Scientist: The target is an SgrR family transcriptional regulator from Bacillaceae, possibly just one domain of it: MMRYGTYYLQLCDLFSTEDLIEVPLTRLAEEWKITTRYAKKIIQELHKQQIIEWTPGRGRGNLSKLRLLYDKHEVVIGLAKEHVRKRKIQEAFSVIQTHAPEVKENFVDWLSDPSL

The starting nanobody, numbered sequentially along its chain, is: QVQLVESGGRLVQTGGSLRLSCAASGDTFFINRMGWFRQAPGKEREFVAAINVNVGRTYYADSVAGRFTISRDNAKNTVALQMNSLKPEDTAIYYCAASERVPGRYEFDYWGQGTQVTVSS

Co-folded model of the target and the binder:
């Protein structure tokens, strides 16, 4: 299971046109309605999993530099499949509808006929 | 609970071509990536190619890029490795592998028994 996968998808949505993301962690914490410490933990974990590249900012108010290493659709479909494994079908469609509604029909087809 | 069966390995001449196939069976819905690894005698197993079966994105080791093509056939629940311009250093046992993981890991959860490819001079 990809830890913090929904936060990764939110990064994809927030920064969809950017090759290199420069953002203070405080701004991410505000967007996510969490503490800056917890936002840093999320970013550290995504970096540890090699899902993002991360260069921490230096000093107060510093910009972190991030690169998103995986296609949004790969992650959306994979997370949706993890929800299906746990019998959380509504959560699977929720992640698709929120982040990549254009793959919904393909996912319905795959779910009905589980070929590769 | 996924089973992988490779086929197509044989003896071929240098410069020749060969197509390997891998059939997946069992709980295949949860597979996100399939790929090929190879192991030559006395060497460590090395990555060759992989495909994300959901979106079709492909990845290749530098040593095979431009010569090998990985593809999938979702209707037949298979992936294939087309190997062109074969060289003696491509001689190895080729293993099919599959992953349910999302994403970023080079660890694969399921492995086939392997198929021998021998490239003669």
């Amino acid at each position: 299971m990809m830890r913090y996968g929904t936060y990764y998808l939110q990064l994809c949505d927030l920064f969809s046109t950017e090759d290199l993301i420069e953002v203070p962690l405080t701004r991410l914490a505000e967007e996510w309605k969490i503490t800056t410490r917890y936002a840093k933990k999320i970013i550290q974990e995504l970096h540890k999993q090699q899902i993002i590249e991360w260069t921490p900012g230096r000093g107060r108010g510093n910009l972190s530099k991030l690169r998103l290493l995986y296609d949004k659709h790969e992650v959306v479909i994979g997370l949706a499949k993890e929800h299906v494994r746990k019998r959380k079908i509504q959560e699977a469609f929720s992640v698709i509808q929120t982040h990549a509604p254009e793959v919904k029909e393909n996912f319905v087809d795959w779910l009905s006929d589980p070929s590769l | 609970q996924v089973q992988l069966v490779e086929s197509g390995g044989r003896l071929v001449q240098t410069g020749g071509s060969l197509r390997l196939s891998c059939a997946a069976s069992g709980d295949t819905f949860f597979i996100n990536r399939m790929g090929w690894f190879r192991q030559a005698p006395g060497k460590e197993r090395e990555f060759v190619a992989a495909i994300n079966v959901n979106v079709g994105r492909t990845y290749y080791a530098d040593s095979v890029a431009g010569r090998f093509t990985i593809s999938r056939d979702n209707a037949k629940n298979t992936v294939a490795l087309q190997m062109n311009s074969l060289k003696p250093e491509d001689t190895a046992i080729y293993y099919c592998a599959a992953s349910e993981r999302v994403p970023g890991r080079y660890e694969f959860d399921y492995w086939g028994q392997g198929t021998q490819v021998t490239v003669s001079s």

Colleague: All the structures and effects here come from computation, not from experiment.

Scientist: What does Glu100Tyr do in the nanobody's CDR3?

Colleague: It ranks far worse than the starting design. Glu100 forms a salt bridge with the target's Arg85, which a neutral tyrosine cannot replace. That loss may be the cause, though the variant has no reliable pose to inspect.

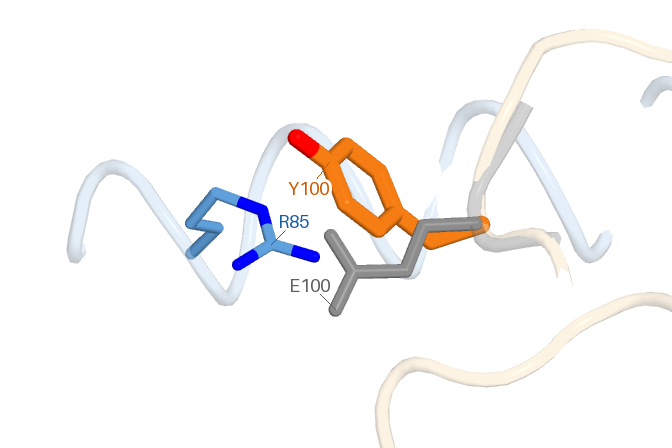
Glu100Tyr overlaid on the earlier pose near Arg85, with the old side chain gray, the new one orange and target residues blue. These views use one predicted model apiece and draw its polar contacts as dashes; the discussion ignores those that don't recur across predictions.

Scientist: And Pro103Met, in the same loop?

Colleague: The ranking is about the same. Proline rests against the target's Met2 and Tyr70, while methionine reaches Tyr8, Ile51, Tyr70 and Val75. Elsewhere, the binder's Tyr59 gains contact with Tyr70, but its Phe29 loses the target's Phe107. The changes may offset each other, and the starting sequence remains the working design.

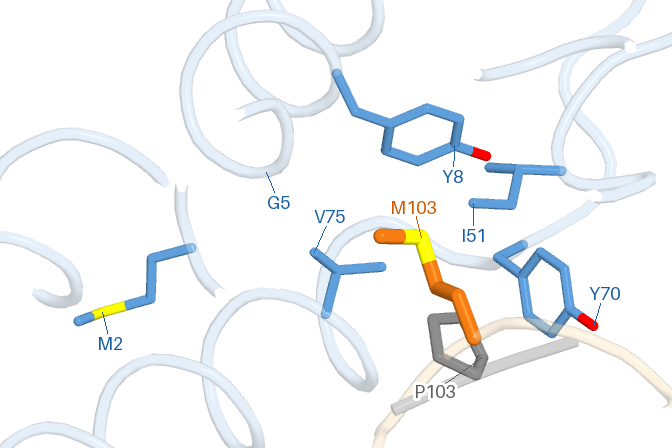
Pro103Met with the target's Met2, Tyr8, Ile51, Tyr70 and Val75.

Scientist: What about Tyr59Trp in CDR2 with Gly104Leu in CDR3?

Colleague: That pair ranks better and becomes the working design. Leu104 keeps glycine's backbone hydrogen bond to the target's Tyr70 and adds packing against it. Trp59 gives up tyrosine's hydrogen bond to the target's Glu74 and only grazes the surface. The binder's Asn52 also loses Glu74, and Pro103 loses Tyr70. Leucine's packing could outweigh those losses, but neither swap can be credited alone.

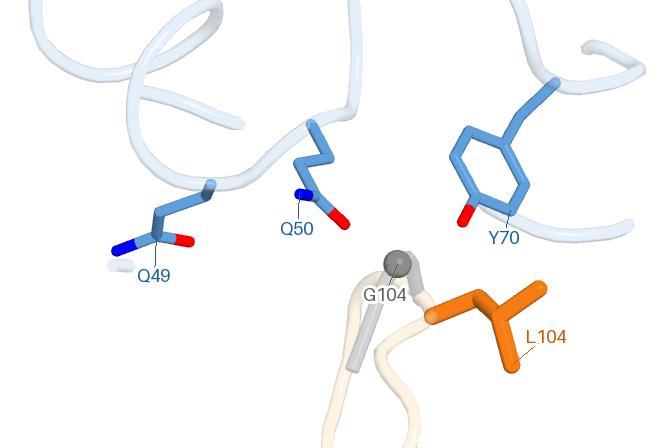
Gly104Leu with the target's Gln49, Gln50 and Tyr70.

Scientist: How do Phe29Ile and Phe30Ser fare in CDR1?

Colleague: They are predicted to destabilize the complex greatly, and no dependable pose emerges. In the working design, Phe29 lies against the target's Lys81, Val84, Phe107, Trp110 and Leu111, and Phe30 against Lys81, Val84 and Arg85. Removing both rings probably leaves much of that largely nonpolar surface uncovered.

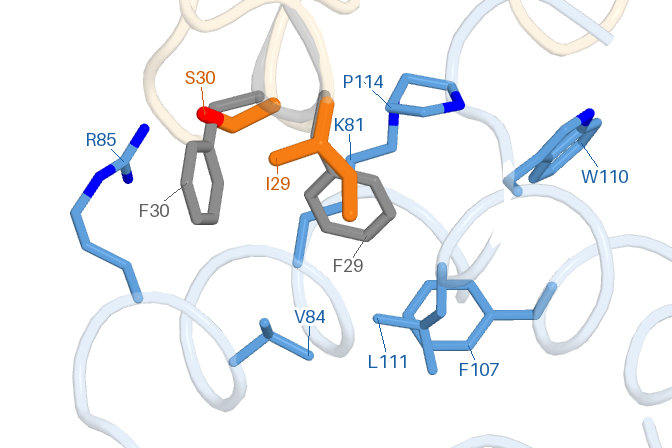
Phe29Ile and Phe30Ser overlaid on the earlier pose near the target's Lys81, Val84, Arg85, Phe107 and Trp110.

Scientist: What happens with Leu104Arg?

Colleague: It ranks far worse. Leucine packs against the target's Tyr70, and a long, charged side chain may fit that spot poorly. The model cannot place this variant with confidence, so that is only an inference.

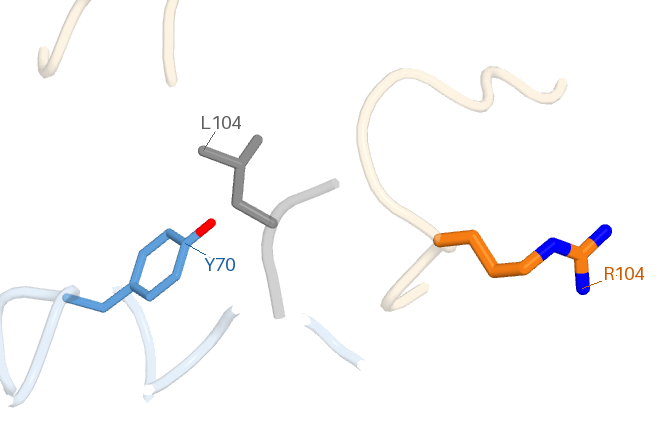
Leu104Arg overlaid on the earlier pose beside the target's Tyr70.

Scientist: And Val55Ile in CDR2 together with Leu104Ile?

Colleague: The design ranks far worse, with its pose uncertain. In the working design, Val55 sits against the target's His73 and Glu74, and Leu104 against Tyr70. Both swaps preserve hydrophobic character, so shape may matter, but the contacts don't explain so large a drop.

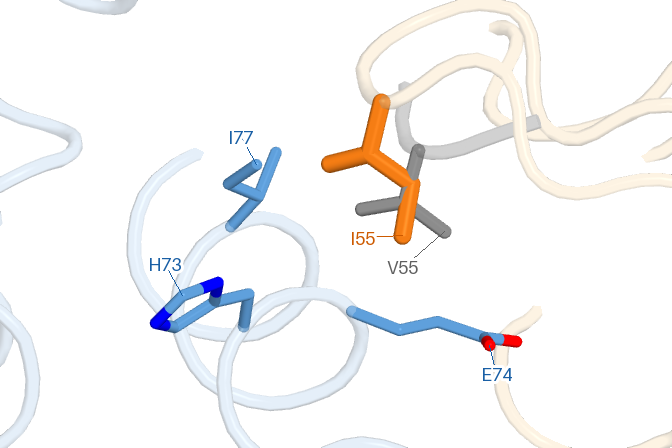
Val55Ile with the target's His73, Glu74 and Ile77.

Scientist: What about Asn32Gly in CDR1 and Asn54Lys in CDR2?

Colleague: Strong destabilization is predicted, without a trustworthy pose. Asn32 only brushes the target, but Asn54 touches its Ile77 and hydrogen-bonds to its Lys81. Lysine would put a positive charge beside another, and glycine could loosen CDR1. Either might be responsible.

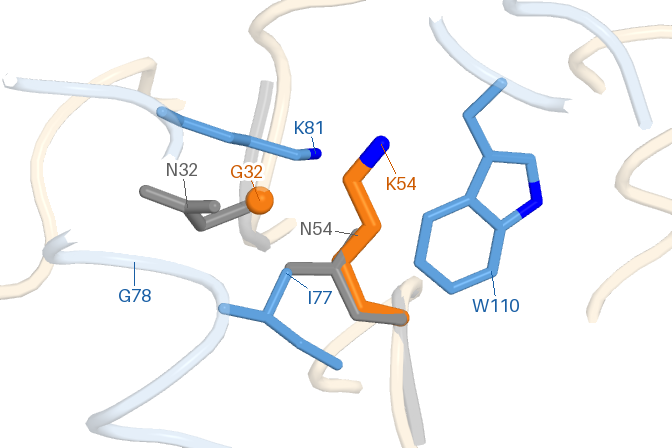
Asn32Gly and Asn54Lys overlaid on the earlier pose near the target's Ile77, Gly78, Lys81 and Trp110.

Scientist: How does Phe30Tyr do with Val102Gln in CDR3?

Colleague: That combination ranks far worse, and its placement is unreliable. Tyrosine adds a hydroxyl to the ring that meets the target's Lys81, Val84 and Arg85. Glutamine brings a longer, polar side chain where valine skims the target's Gly78. Both add polarity and bulk, so their effects can't be separated.

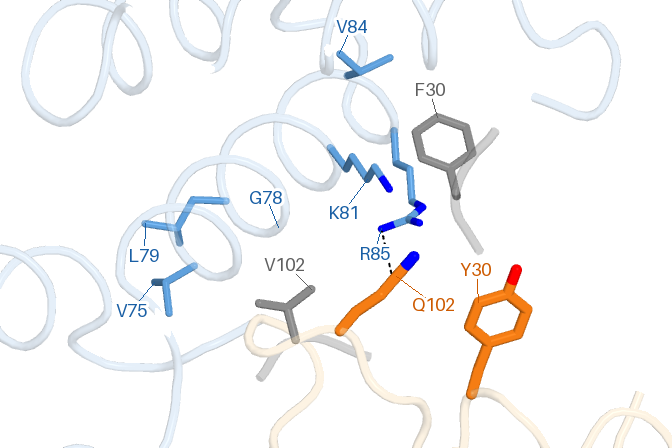
Phe30Tyr and Val102Gln with the target's Val75, Gly78, Leu79, Lys81, Val84 and Arg85.

Scientist: And Phe30Leu alone?

Colleague: It too ranks far worse, with no convincing pose. Because this is a single swap, it suggests that hydrophobicity is not enough at position 30. A flat ring probably covers the target's Val84 and the aliphatic stems of Lys81 and Arg85 better than leucine can.

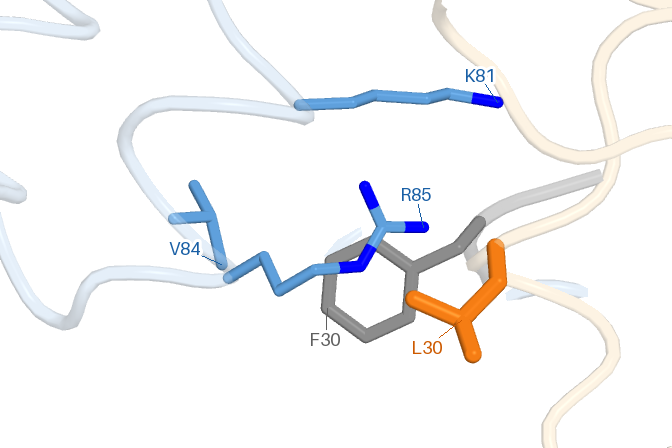
Phe30Leu overlaid on the earlier pose near the target's Lys81, Val84 and Arg85.

Scientist: What comes of Glu100Pro with Leu104Met?

Colleague: Together they are predicted to destabilize the complex substantially. Pro100 loses the salt bridge to the target's Arg85 and makes no lasting contact in its place. Met104 retains the backbone hydrogen bond to the target's Tyr70 but not leucine's packing. The missing charge echoes Glu100Tyr, although both swaps may contribute.

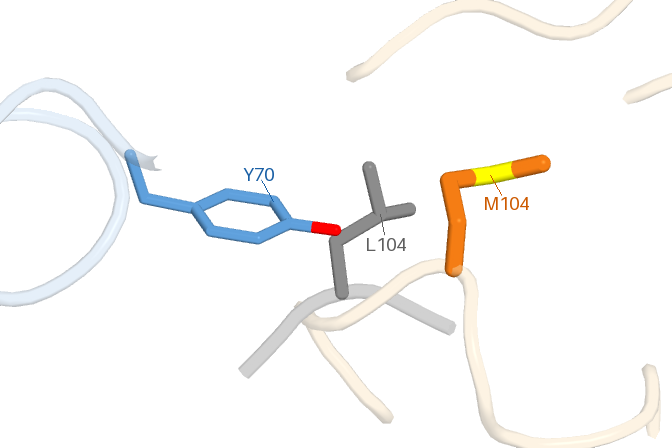
Leu104Met beside the target's Tyr70.

Scientist: What about Phe30Trp with Pro103Val?

Colleague: This design ranks far worse and has no well-defined pose. Tryptophan may be too large where Phe30 meets the target's Lys81, Val84 and Arg85. Valine removes the backbone constraint of Pro103, which in the working design touches the target's Ile51. Which matters more is unclear.

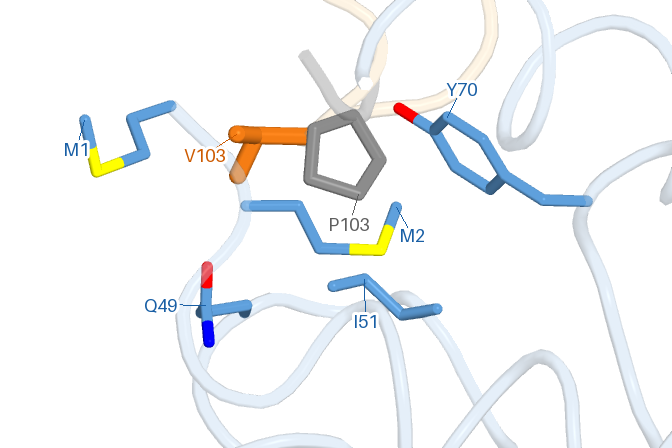
Pro103Val with the target's Met1, Met2, Gln49, Ile51 and Tyr70.

Scientist: And Pro103Phe?

Colleague: It is predicted to stabilize the complex, so it joins Trp59 and Leu104 in the working design. Where proline touches only the target's Ile51, phenylalanine reaches Gly5, Ile51, Tyr70 and Val75. The binder's Val102 also gains contact with Val75, while its Arg105 packs against Tyr70 and hydrogen-bonds to the backbone of the target's Leu69. The rigid ring seems to fill a hydrophobic hollow and settle the loop, whereas flexible methionine, in the starting design, brought no net gain.

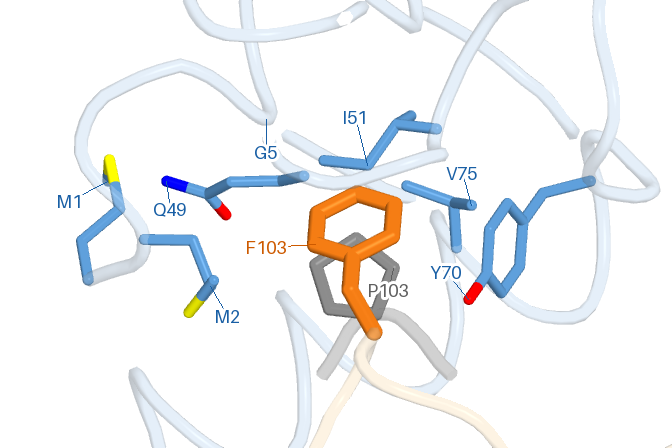
Pro103Phe with the target's Gly5, Ile51, Tyr70 and Val75.

Scientist: How do Phe30Asp and Asn54Ser compare with that?

Colleague: They rank far worse. Asp30 trades the ring's packing for a salt bridge with the target's Arg85. Ser54 keeps asparagine's contacts with the target's Ile77 and Lys81 and adds Trp110. Meanwhile, the binder's Phe29 loses its backbone hydrogen bond to Lys81 and its contact with the target's Phe107 and Pro114. The new charge pair apparently cannot make up for a disturbed CDR1, though serine's share is unknown.

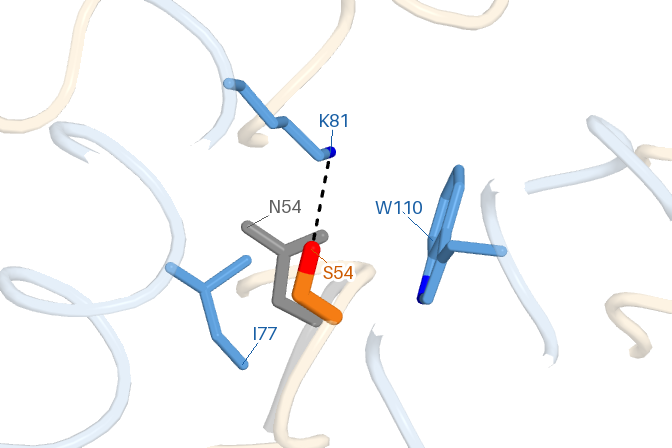
Asn54Ser with the target's Ile77, Lys81 and Trp110.

Scientist: What about Asn32Lys with Arg57His in CDR2?

Colleague: The prediction is a much less stable complex, of uncertain geometry. Arg57 forms a salt bridge with the target's Glu74 and a hydrogen bond to its Leu69 backbone. Histidine, shorter and mostly neutral, is unlikely to maintain both. Lys32 could also be repelled by the target's nearby Lys81.

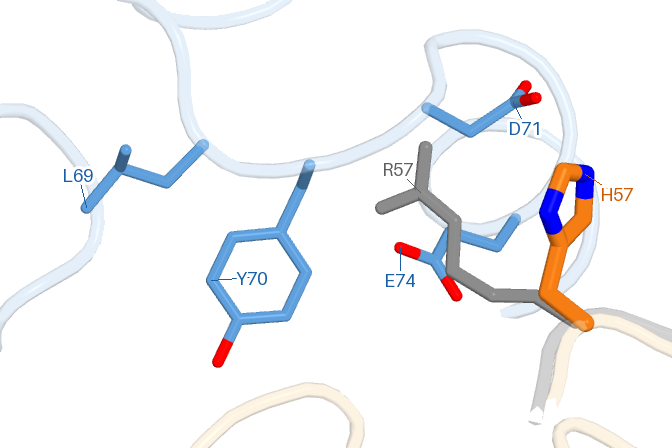
Arg57His overlaid on the earlier pose near the target's Leu69, Tyr70, Asp71 and Glu74.

Scientist: And Phe29Tyr with Phe103Tyr?

Colleague: The pair ranks far worse. Tyr29 hydrogen-bonds to the backbone of the target's Trp110 and Leu111 but leaves Lys81, Val84 and Phe107. Tyr103 bonds to the target's Met1 backbone and loses Gly5 and Val75. The binder's Arg105 also loses its salt bridge with the target's Glu74. The hydroxyls may be drawing both rings out of their hydrophobic seats, so new hydrogen bonds need not mean a better design.

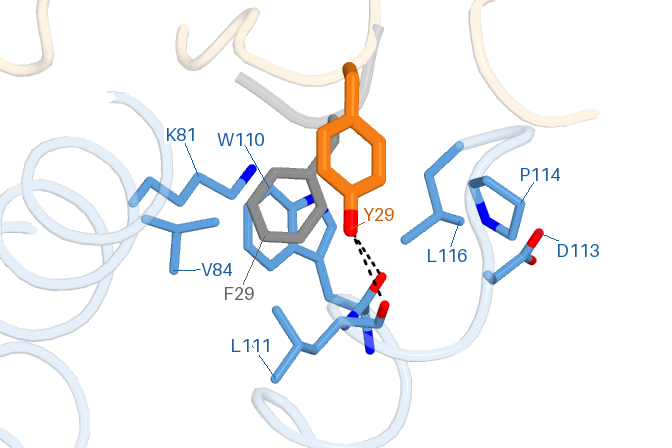
Phe29Tyr with the target's Lys81, Val84, Trp110, Leu111, Pro114 and Leu116.

Scientist: What does Phe103Met do alongside Leu104Phe?

Colleague: That design is predicted to destabilize the complex sharply. Met103 keeps the target's Ile51, Tyr70 and Val75 but loses Gly5. The backbone hydrogen bond to Tyr70 passes from position 104 to 103, and Phe104 lies against the target's Met1 and Gln49. The supporting contacts that the binder's Val102 and Arg105 gained with Phe103 disappear, which suggests that the loop shifts.

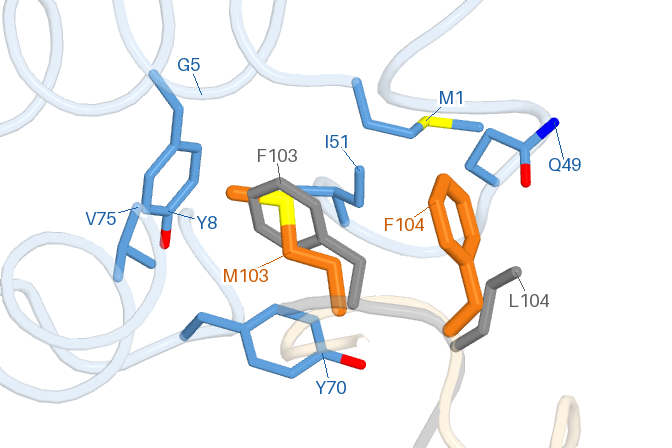
Phe103Met and Leu104Phe with the target's Met1, Gly5, Gln49, Ile51, Tyr70 and Val75.

Scientist: And Leu104Thr?

Colleague: The ranking hardly moves, and leucine stays. With Phe103 present, Leu104's main contact is its backbone hydrogen bond to the target's Tyr70, which threonine preserves. A salt bridge to the target's Glu74 is lost from the binder's Arg105 and gained by its Arg33. Position 104 seems to tolerate some variety, although arginine did not suit it.

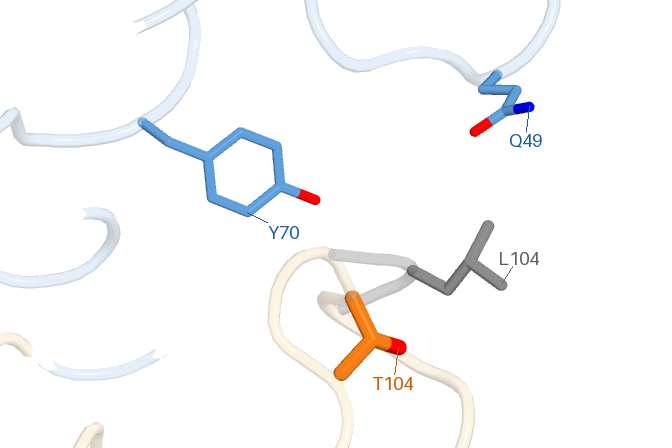
Leu104Thr with the target's Gln49 and Tyr70.

Scientist: How about Phe29Val?

Colleague: It ranks about level, leaving the working design unchanged. Valine keeps the backbone hydrogen bond to the target's Lys81, adds one to Trp110, and packs against Trp110, Asp113 and Leu116 instead of the ring's broader patch. The binder's Phe30 picks up Trp110 and Leu116, which may compensate, though its framework Asn77 loses Leu116. A ring at position 29 therefore looks dispensable here.

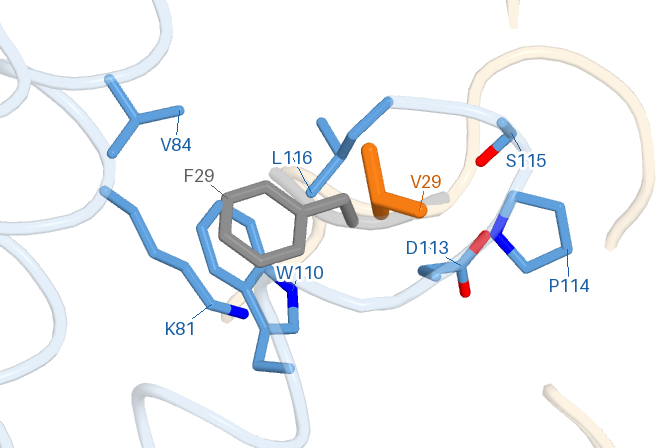
Phe29Val with the target's Lys81, Val84, Trp110, Asp113 and Leu116.

Scientist: What about Val53Leu and Val55Tyr in CDR2?

Colleague: They rank worse and are not kept. Val53 has only a glancing contact with the target's Leu116, and leucine has no consistent contact at all. Tyr55 keeps the target's His73 but exchanges Glu74 for Asp71, while the binder's Asn77 loses its hydrogen bond and packing with Leu116. The extra bulk may displace this side of the nanobody.

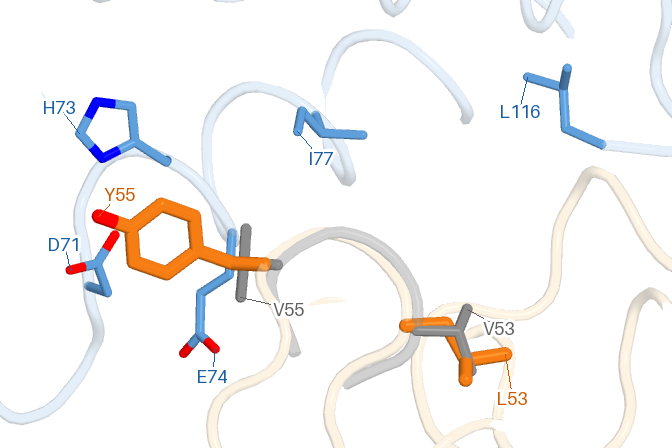
Val53Leu and Val55Tyr with the target's Asp71, His73, Glu74, Ile77 and Leu116.

Scientist: Which design is best overall?

Colleague: The one carrying Tyr59Trp, Pro103Phe and Gly104Leu. It ranks far better than the start, and its interface is predicted with confidence: QVQLVESGGRLVQTGGSLRLSCAASGDTFFINRMGWFRQAPGKEREFVAAINVNVGRTWYADSVAGRFTISRDNAKNTVALQMNSLKPEDTAIYYCAASERVFLRYEFDYWGQGTQVTVSS

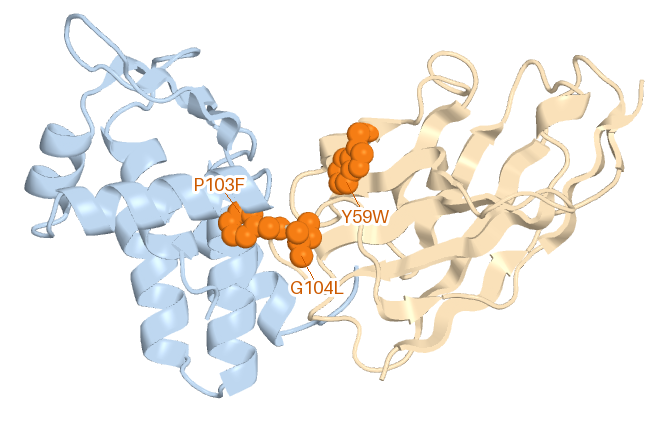
The final complex, with the target pale blue, the binder pale orange and side chains that differ from the start shown as orange spheres.

Scientist: So what does this target want from a binder?

Colleague: The predictions favor hydrophobic packing at two sites. One is Phe103, against the target's Gly5, Ile51, Tyr70 and Val75. The other is Phe30, against the target's Lys81, Val84 and Arg85, with a nonpolar neighbor at 29, either phenylalanine or valine, reaching Trp110.

Around these, they favor complementary polar groups: Glu100 for the target's Arg85, Arg57 and Arg105 for its Glu74, and a small hydrogen-bonding residue such as Asn54 for its Lys81. Position 104 supplies a backbone hydrogen bond to the target's Tyr70, with leucine or threonine ranking alike, and position 55 does best as compact valine.

The clearest things to avoid are tyrosine in place of Glu100, leucine in place of Phe30, and arginine at 104. Other replacements of Phe30, hydroxyls on the rings at 29 and 103, and extra bulk in CDR2 also look unfavorable, though that evidence comes only from paired swaps.